Q: The target is a MarR family DNA-binding transcriptional regulator from Microbacteriaceae.

Target sequence: MTNESSLDRAEIAARLALSVGRLNRRIRATSDTLTPGQISALSTIVRCGPIRPGDLARVERVAAPTITRLLADLETKKLVTRTADPDDGRSFFVGSTDAGAEAILRARTERAQHVLELFEELTDEQIAQLAGALDALDTAAGLTQNP

Starting nanobody: QVQLVESGGGLVQAGGSLRLSCAASGRTSRIALMGWFRQAQGKEREFVATIRESDGTPYYTNSVKGRFTISRDDATNTVYLQMNSLKPEDTAIYYCAADVFGSGGYSVGAYFIEYWGQGTQVTVSS

Predicted structure:
Amino acid sequence: MTNESSLDRAEIAARLALSVGRLNRRIRATSDTLTPGQISALSTIVRCGPIRPGDLARVERVAAPTITRLLADLETKKLVTRTADPDDGRSFFVGSTDAGAEAILRARTERAQHVLELFEELTDEQIAQLAGALDALDTAAGLTQNP
Amino acid sequence: QVQLVESGGGLVQAGGSLRLSCAASGRTSRIALMGWFRQAQGKEREFVATIRESDGTPYYTNSVKGRFTISRDDATNTVYLQMNSLKPEDTAIYYCAADVFGSGGYSVGAYFIEYWGQGTQVTVSS
């Protein structure tokens, strides 16, 4: 195979995998008190709640027992609350507390600030190169809509 | 693109009130959450209040509950922060912030506020 794109893609993929992994490790080292799964579920509850646990499991693409354990822990931390479904006494909805919204938004702000601090190591030209790559990264990550 | 423009900052005496506005323009139909953060000198930017665009549900940080009210005008895509009983500790640059739907990876486990305003200074004198 003499396709230059194929060779470039393998090198790009290897370097990207390494860089993304190391950046993610550096960002996570800032000591979030929530796991990635908890952050994802809580974010969904803040954005879309009140929501039934079954619908949350479907949105998060995880099994029902996983959501049950996740919600129990979030409830223990007082980040979510349950309310009875007035039309079905055996069902409940999960909504966020103010503490839950603060926790997810603070965690997202802390991560963004940490990324900005990493950018202090870059030249203006390197920042411009990153800006030029964002559309491609969004597409590769499954983000197809330009805001 | 979403653009956020804050207004309403200024100098006020302790116990006074200010109302901040944030107008969103551009592709605003995908905004999920809109709200306010603040950054005091020498401190990290912190959450103040947010409102869910779909139903107007508000969320507040503890230190502002009962004093601040966030609200939204659906017709103009504008979010307001009514700040009452202001304290010197509320002195900060206040930033409007927005988080949007439709970012697949960003929606799941999203770790960033996607859009920020330029900030407006609020100074509370004793």

All structures and binding outcomes here come from computational prediction, and none has been measured.

Numbering each chain sequentially, what does the binder mutation Gly102Leu in CDR3 do?

A: Predicted affinity falls. The glycine has no steady contact with the target, and the leucine variant cannot be placed with confidence. The loop may need glycine's flexibility or small size.

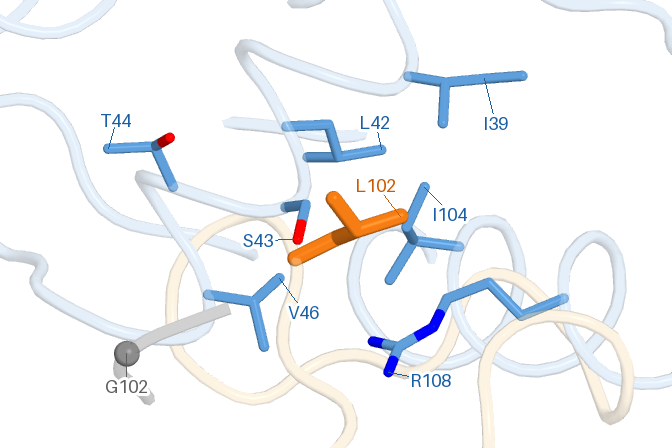
Gly102Leu overlaid on the parent's pose near target Ser43, Val46 and Arg108, with the old side chain gray, the new one orange and target residues blue. Throughout, dashed lines are the polar contacts of just the one model drawn; a bond that most other predictions lack is treated as absent in the text.

Q: What about Ser107Gly, in the same loop?

A: It lowers predicted affinity. The serine only grazes target Ser43 and Arg47, and the variant has no reliable pose, so the contacts explain little.

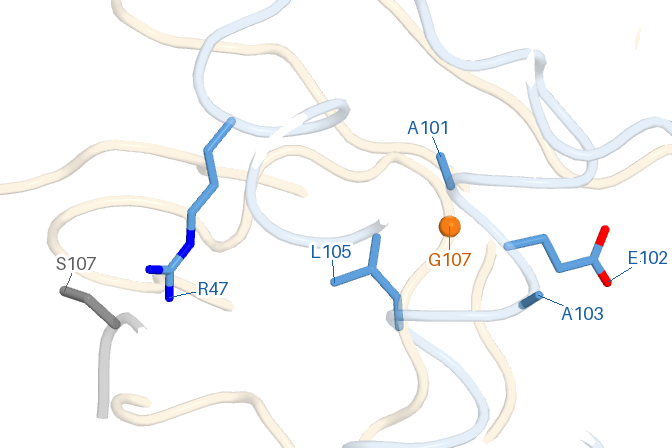
Ser107Gly on the parent's pose, with target Arg47, Glu102 and Leu105.

Q: And Ile113Val, further along CDR3?

A: Predicted affinity drops. The isoleucine rests against target Arg108. Valine is one carbon smaller and may fill that space less well, though its placement is uncertain.

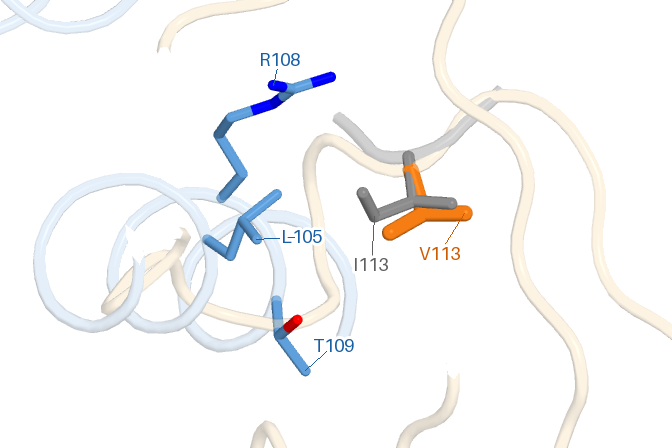
Ile113Val on the parent's pose, beside target Leu105, Arg108 and Thr109.

Q: How does Thr57Ile in CDR2 fare?

A: Predicted affinity falls. The threonine makes no lasting target contact, and the variant settles into no convincing pose, leaving the cause unclear.

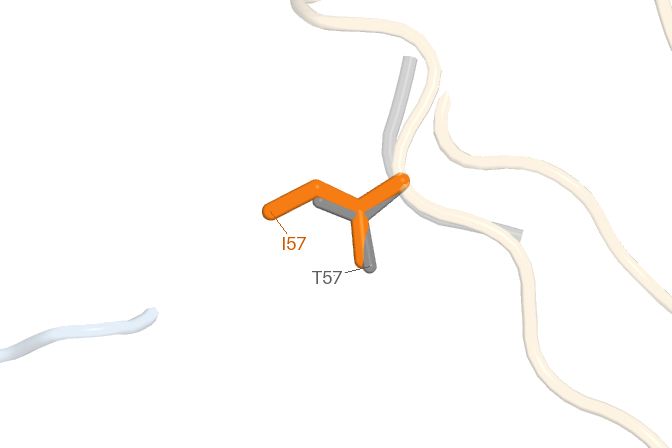
Thr57Ile, with no target residue close enough to draw.

Q: What happens with Ile113Leu?

A: Predicted affinity rises, and this variant becomes the parent. Where isoleucine lies against target Arg108, leucine meets target Leu105. The backbone of binder Gly109 gains a hydrogen bond to target Arg108, while binder Tyr111 loses its contact with target Ile39. Leucine branches further from the backbone than isoleucine or valine, which may suit both the loop and its hydrophobic partner.

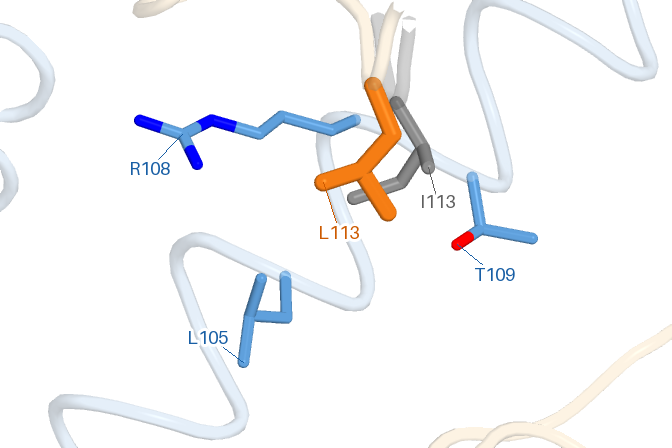
Ile113Leu with target Leu105, Arg108 and Thr109.

Q: What comes of pairing Tyr106Phe/Ser107Gly in CDR3?

A: The pair raises predicted affinity, and both mutations are carried forward. The tyrosine brushes target Arg47, whereas the phenylalanine has no steady contact, nor does either residue at 107. Binder Arg45 also loses its packing against target Thr109. These contacts do not explain the gain, and neither mutation can be credited alone, although Ser107Gly by itself is unfavorable in the starting design.

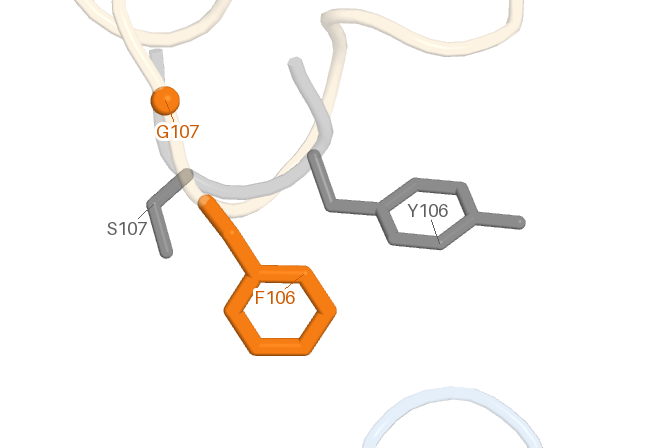
Tyr106Phe/Ser107Gly, with no target residue near enough to show.

Q: What if Leu113Ile restores the original residue in this parent?

A: Predicted affinity falls sharply. Leucine packs against target Leu105, and with isoleucine no dependable pose emerges. The two are the same size, which suggests that shape matters here.

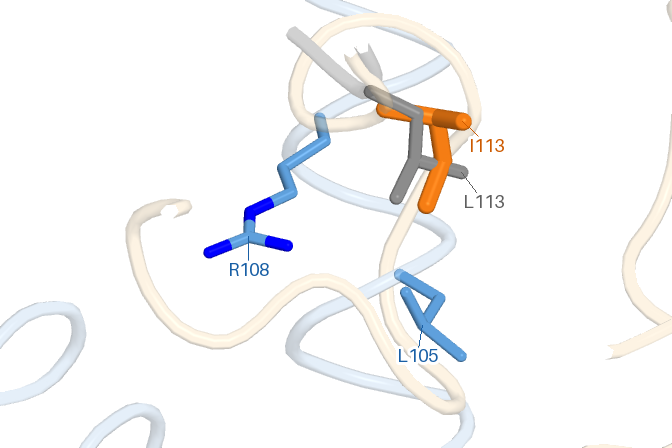
Leu113Ile on the parent's pose, near target Leu105 and Arg108.

Q: What does Ser54Asp do in CDR2?

A: It brings a large fall in predicted affinity. The serine lightly touches target Arg47. An aspartate might seem a natural partner for that arginine, but the variant cannot be positioned reliably, and the contacts offer no explanation.

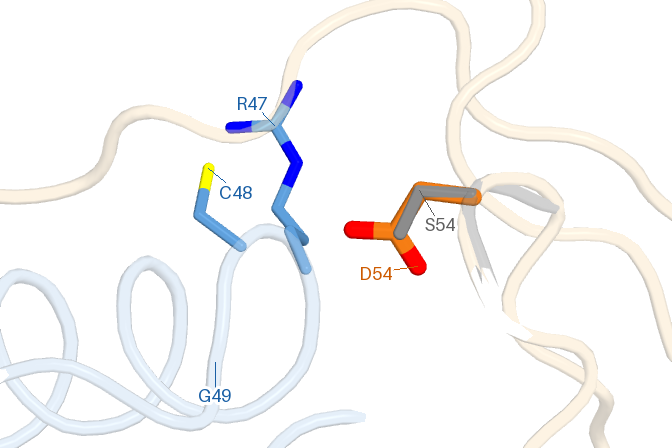
Ser54Asp on the parent's pose, by target Arg47, Cys48 and Gly49.

Q: How about Phe101Tyr/Gly104Ser in CDR3?

A: Predicted affinity is about the same, so the parent stays. The phenylalanine packs against target Arg47 and Cys48, which the tyrosine only skims. At 104, serine adds a faint touch on target Leu143 where glycine has no steady partner.

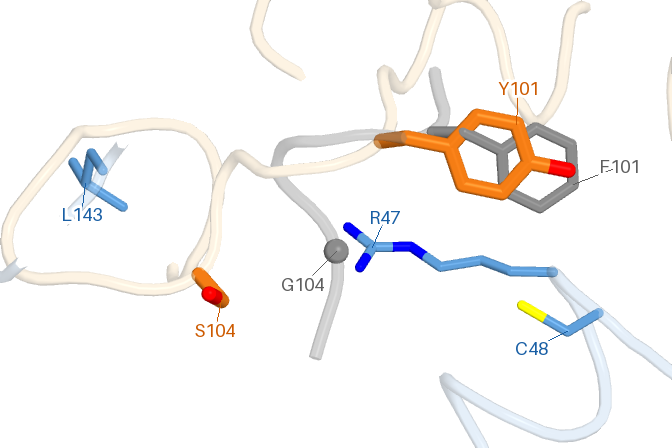
Phe101Tyr/Gly104Ser with target Arg47, Cys48 and Leu143.

Q: And Asp99His, near the start of CDR3?

A: Predicted affinity drops steeply. The aspartate lies against target Arg47 and forms salt bridges with both it and target Arg108. Histidine is bulkier and mostly neutral, so it probably cannot replace that charge pairing, and the variant has no trustworthy pose.

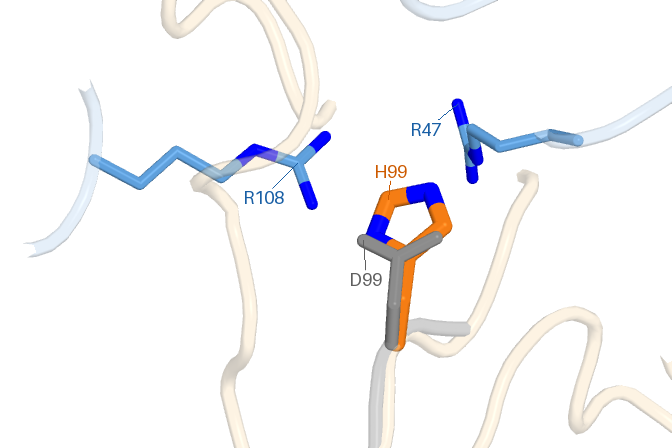
Asp99His on the parent's pose, with target Arg47 and Arg108.

Q: What is the effect of Ala32Tyr/Leu33Trp in CDR1?

A: Predicted affinity falls far below the parent's. The alanine contacts target Arg47, and the leucine contacts target Val46 and Arg47. Two large aromatic side chains may crowd this helix, but the variant's placement is unresolved and neither mutation can be blamed separately.

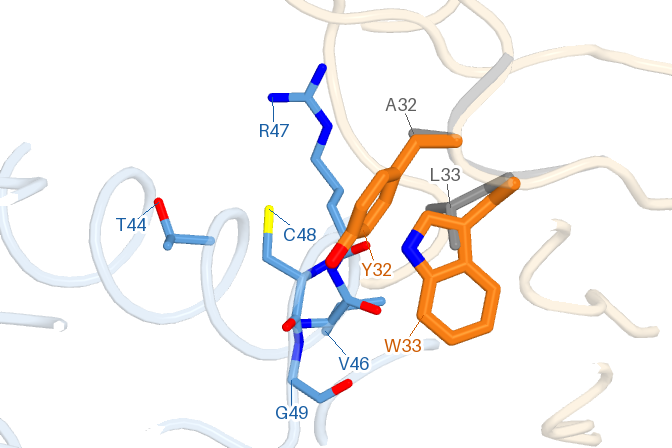
Ala32Tyr/Leu33Trp on the parent's pose, near target Val46, Arg47 and Cys48.

Q: How does the trial of Glu114Phe, late in CDR3, turn out?

A: Predicted affinity rises, making this the new parent. The glutamate has no steady target contact, while the phenylalanine packs against target Leu105, plausibly giving that hydrophobic side chain better cover.

The pose also shifts, so the gain may not be purely local. Binder Phe112 picks up target Arg47 and leaves target Ala112, and binder Trp116 reaches target Thr109. Binder Val100 loses a backbone hydrogen bond to target Arg47, and binder Tyr111 parts from target Arg111.

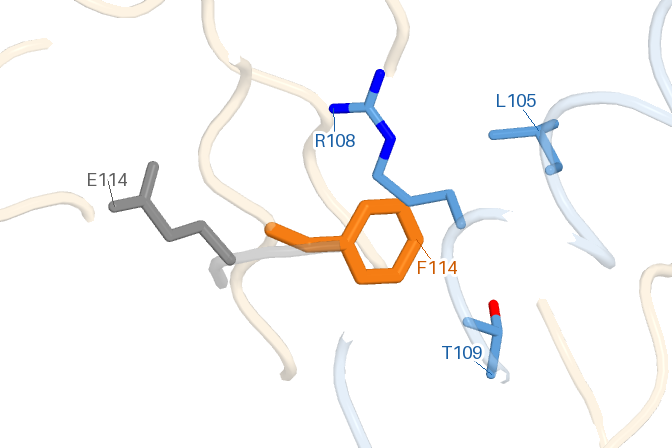
Glu114Phe with target Leu105, Arg108 and Thr109, the earlier binder overlaid on the new pose.

Q: What does Val108Leu in CDR3 do?

A: Predicted affinity holds roughly level, and the parent is kept. The valine rests on target Arg61, whereas the leucine, in a shifted pose, just grazes target Ser40 and Glu60. The valine's contact therefore seems dispensable.

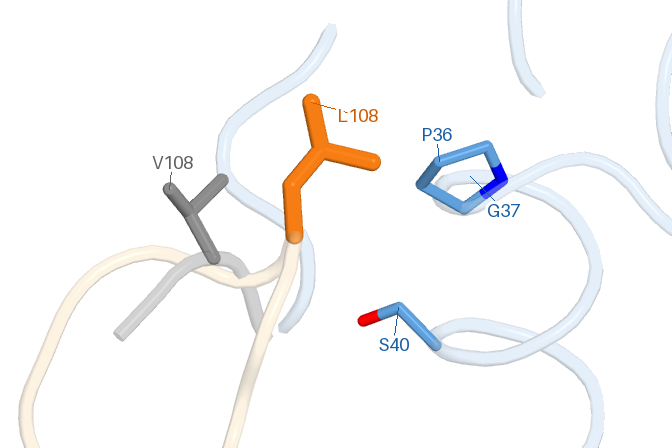
Val108Leu with target Pro36, Gly37 and Ser40, the earlier binder overlaid on the new pose.

Q: And Gly104Asp?

A: There is little change in predicted affinity, and the mutation is not retained. Glycine has no steady contact, and aspartate barely reaches target Gly142. As the pose shifts, binder Val100 regains its backbone hydrogen bond to target Arg47, while binder Trp116 leaves target Thr109. These changes may offset each other.

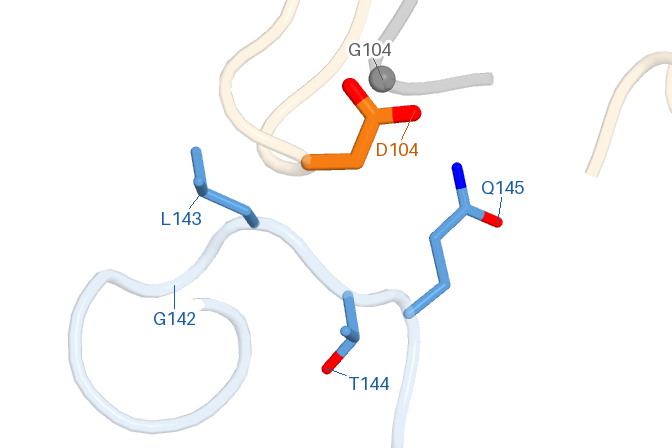
Gly104Asp with target Gly142, Leu143, Thr144 and Gln145.

Q: What about Phe101Tyr on its own?

A: Predicted affinity stays about level, leaving the parent in place. Phenylalanine contacts target Arg47 and Cys48, and tyrosine keeps only Arg47. The added hydroxyl appears tolerated without bringing any benefit.

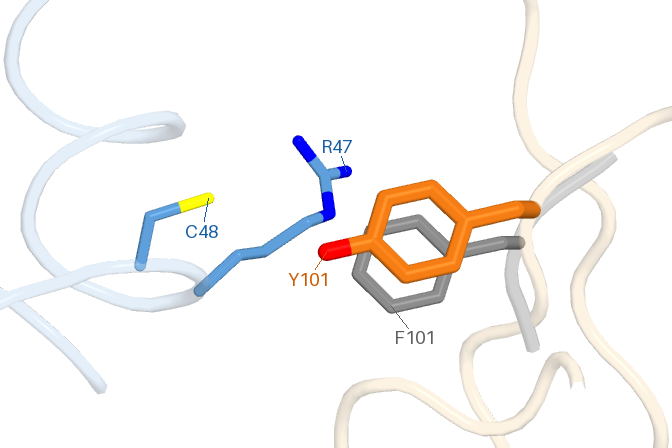
Phe101Tyr beside target Arg47 and Cys48.

Q: And Phe101Met?

A: Predicted affinity is essentially unchanged, so phenylalanine stays. Methionine gives up the ring's contacts with target Arg47 and Cys48 and makes no steady ones of its own, and binder Tyr59 stops packing against target Asp98. This suggests that the ring at 101 contributes little.

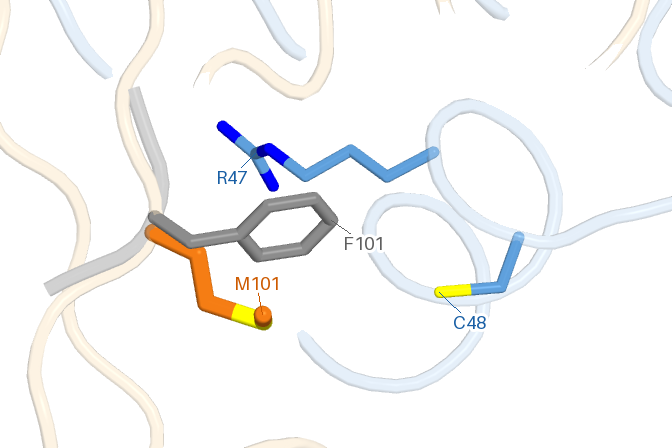
Phe101Met beside target Arg47 and Cys48.

Q: What follows from Thr50Ser/Gly107Tyr, in CDR2 and CDR3?

A: Predicted affinity falls a long way. In the parent, the threonine sits against target Leu105, and the glycine brushes target Ser40, Val59 and Glu60. The variant has no dependable pose. Losing a methyl group at 50 could loosen the packing, or a ring at 107 could disturb the loop, but this trial cannot separate the two.

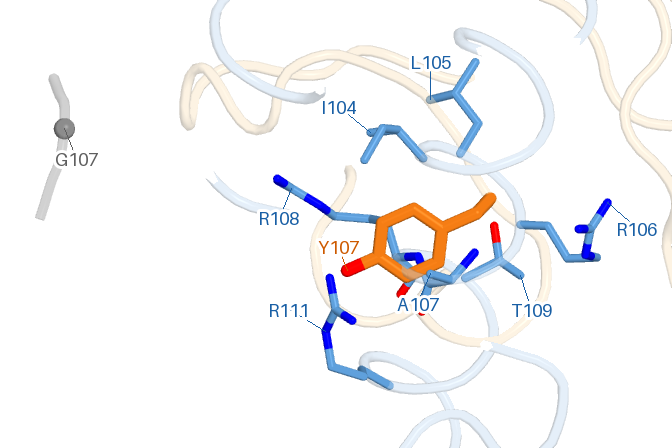
Gly107Tyr on the parent's pose, with target Leu105, Arg108 and Arg111.

Q: How does Leu33Ala/Phe114Pro fare?

A: It causes a steep drop in predicted affinity. The leucine contacts target Val46, Arg47 and Leu105, and the phenylalanine also meets Leu105. Both replacements remove hydrophobic bulk, and proline constrains the backbone. Either could be responsible, and the variant cannot be placed with confidence.

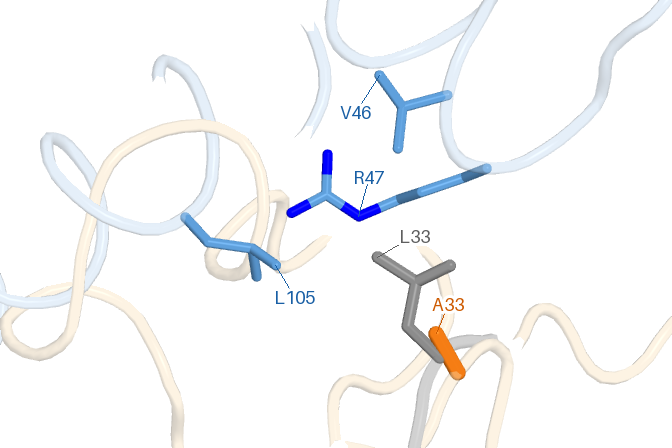
Leu33Ala on the parent's pose, with target Val46, Arg47 and Leu105.

Q: Which design is best overall?

A: It is the parent carrying Tyr106Phe/Ser107Gly/Ile113Leu/Glu114Phe. Its predicted affinity is far above the starting design's, and its modelled interface is moderately confident.

Final sequence: QVQLVESGGGLVQAGGSLRLSCAASGRTSRIALMGWFRQAQGKEREFVATIRESDGTPYYTNSVKGRFTISRDDATNTVYLQMNSLKPEDTAIYYCAADVFGSGGFGVGAYFLFYWGQGTQVTVSS

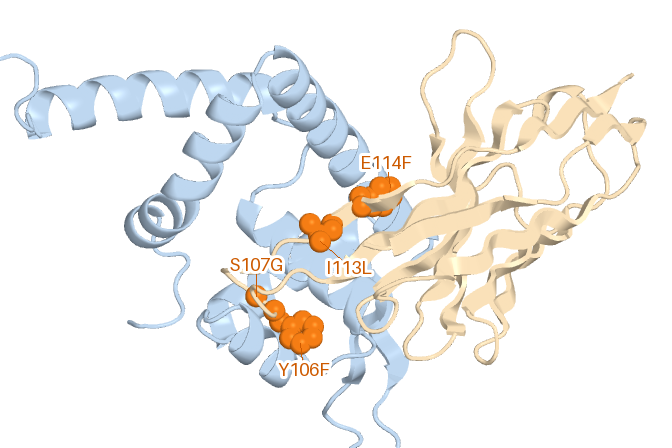
The whole final complex, with the target pale blue, the binder pale orange and the side chains that differ from the start as orange spheres.

Q: What does this target want from a binder?

A: The predictions favor hydrophobic cover for target Leu105, supplied by binder Leu33, Phe37, Phe47, Thr50 and Phe114. They also favor an acidic side chain at binder position 99, paired with target Arg47, while binder Ala32, Leu33 and Phe112 pack against that same arginine.

Several polar contacts appear in both the starting and final models, though no trial tests them. Binder Arg52 hydrogen bonds to the backbone of target Val46 and Gly49, binder Thr61 does so with target Glu102, and binder Lys65 and the Tyr60 backbone engage target Asp98.

In CDR3, the predictions prefer phenylalanine to glutamate at 114, Phe106 together with Gly107, and leucine at 113. That leucine has no steady target contact in the final model, so it may help shape the loop. Binder positions 101, 104 and 108 tolerate the replacements tried.

The predictions argue against isoleucine or valine at 113, and against Asp99His, Gly102Leu, Ser54Asp and Thr57Ile. They also disfavor paired aromatics at 32 and 33, and both double mutations that trim the side chains around target Leu105.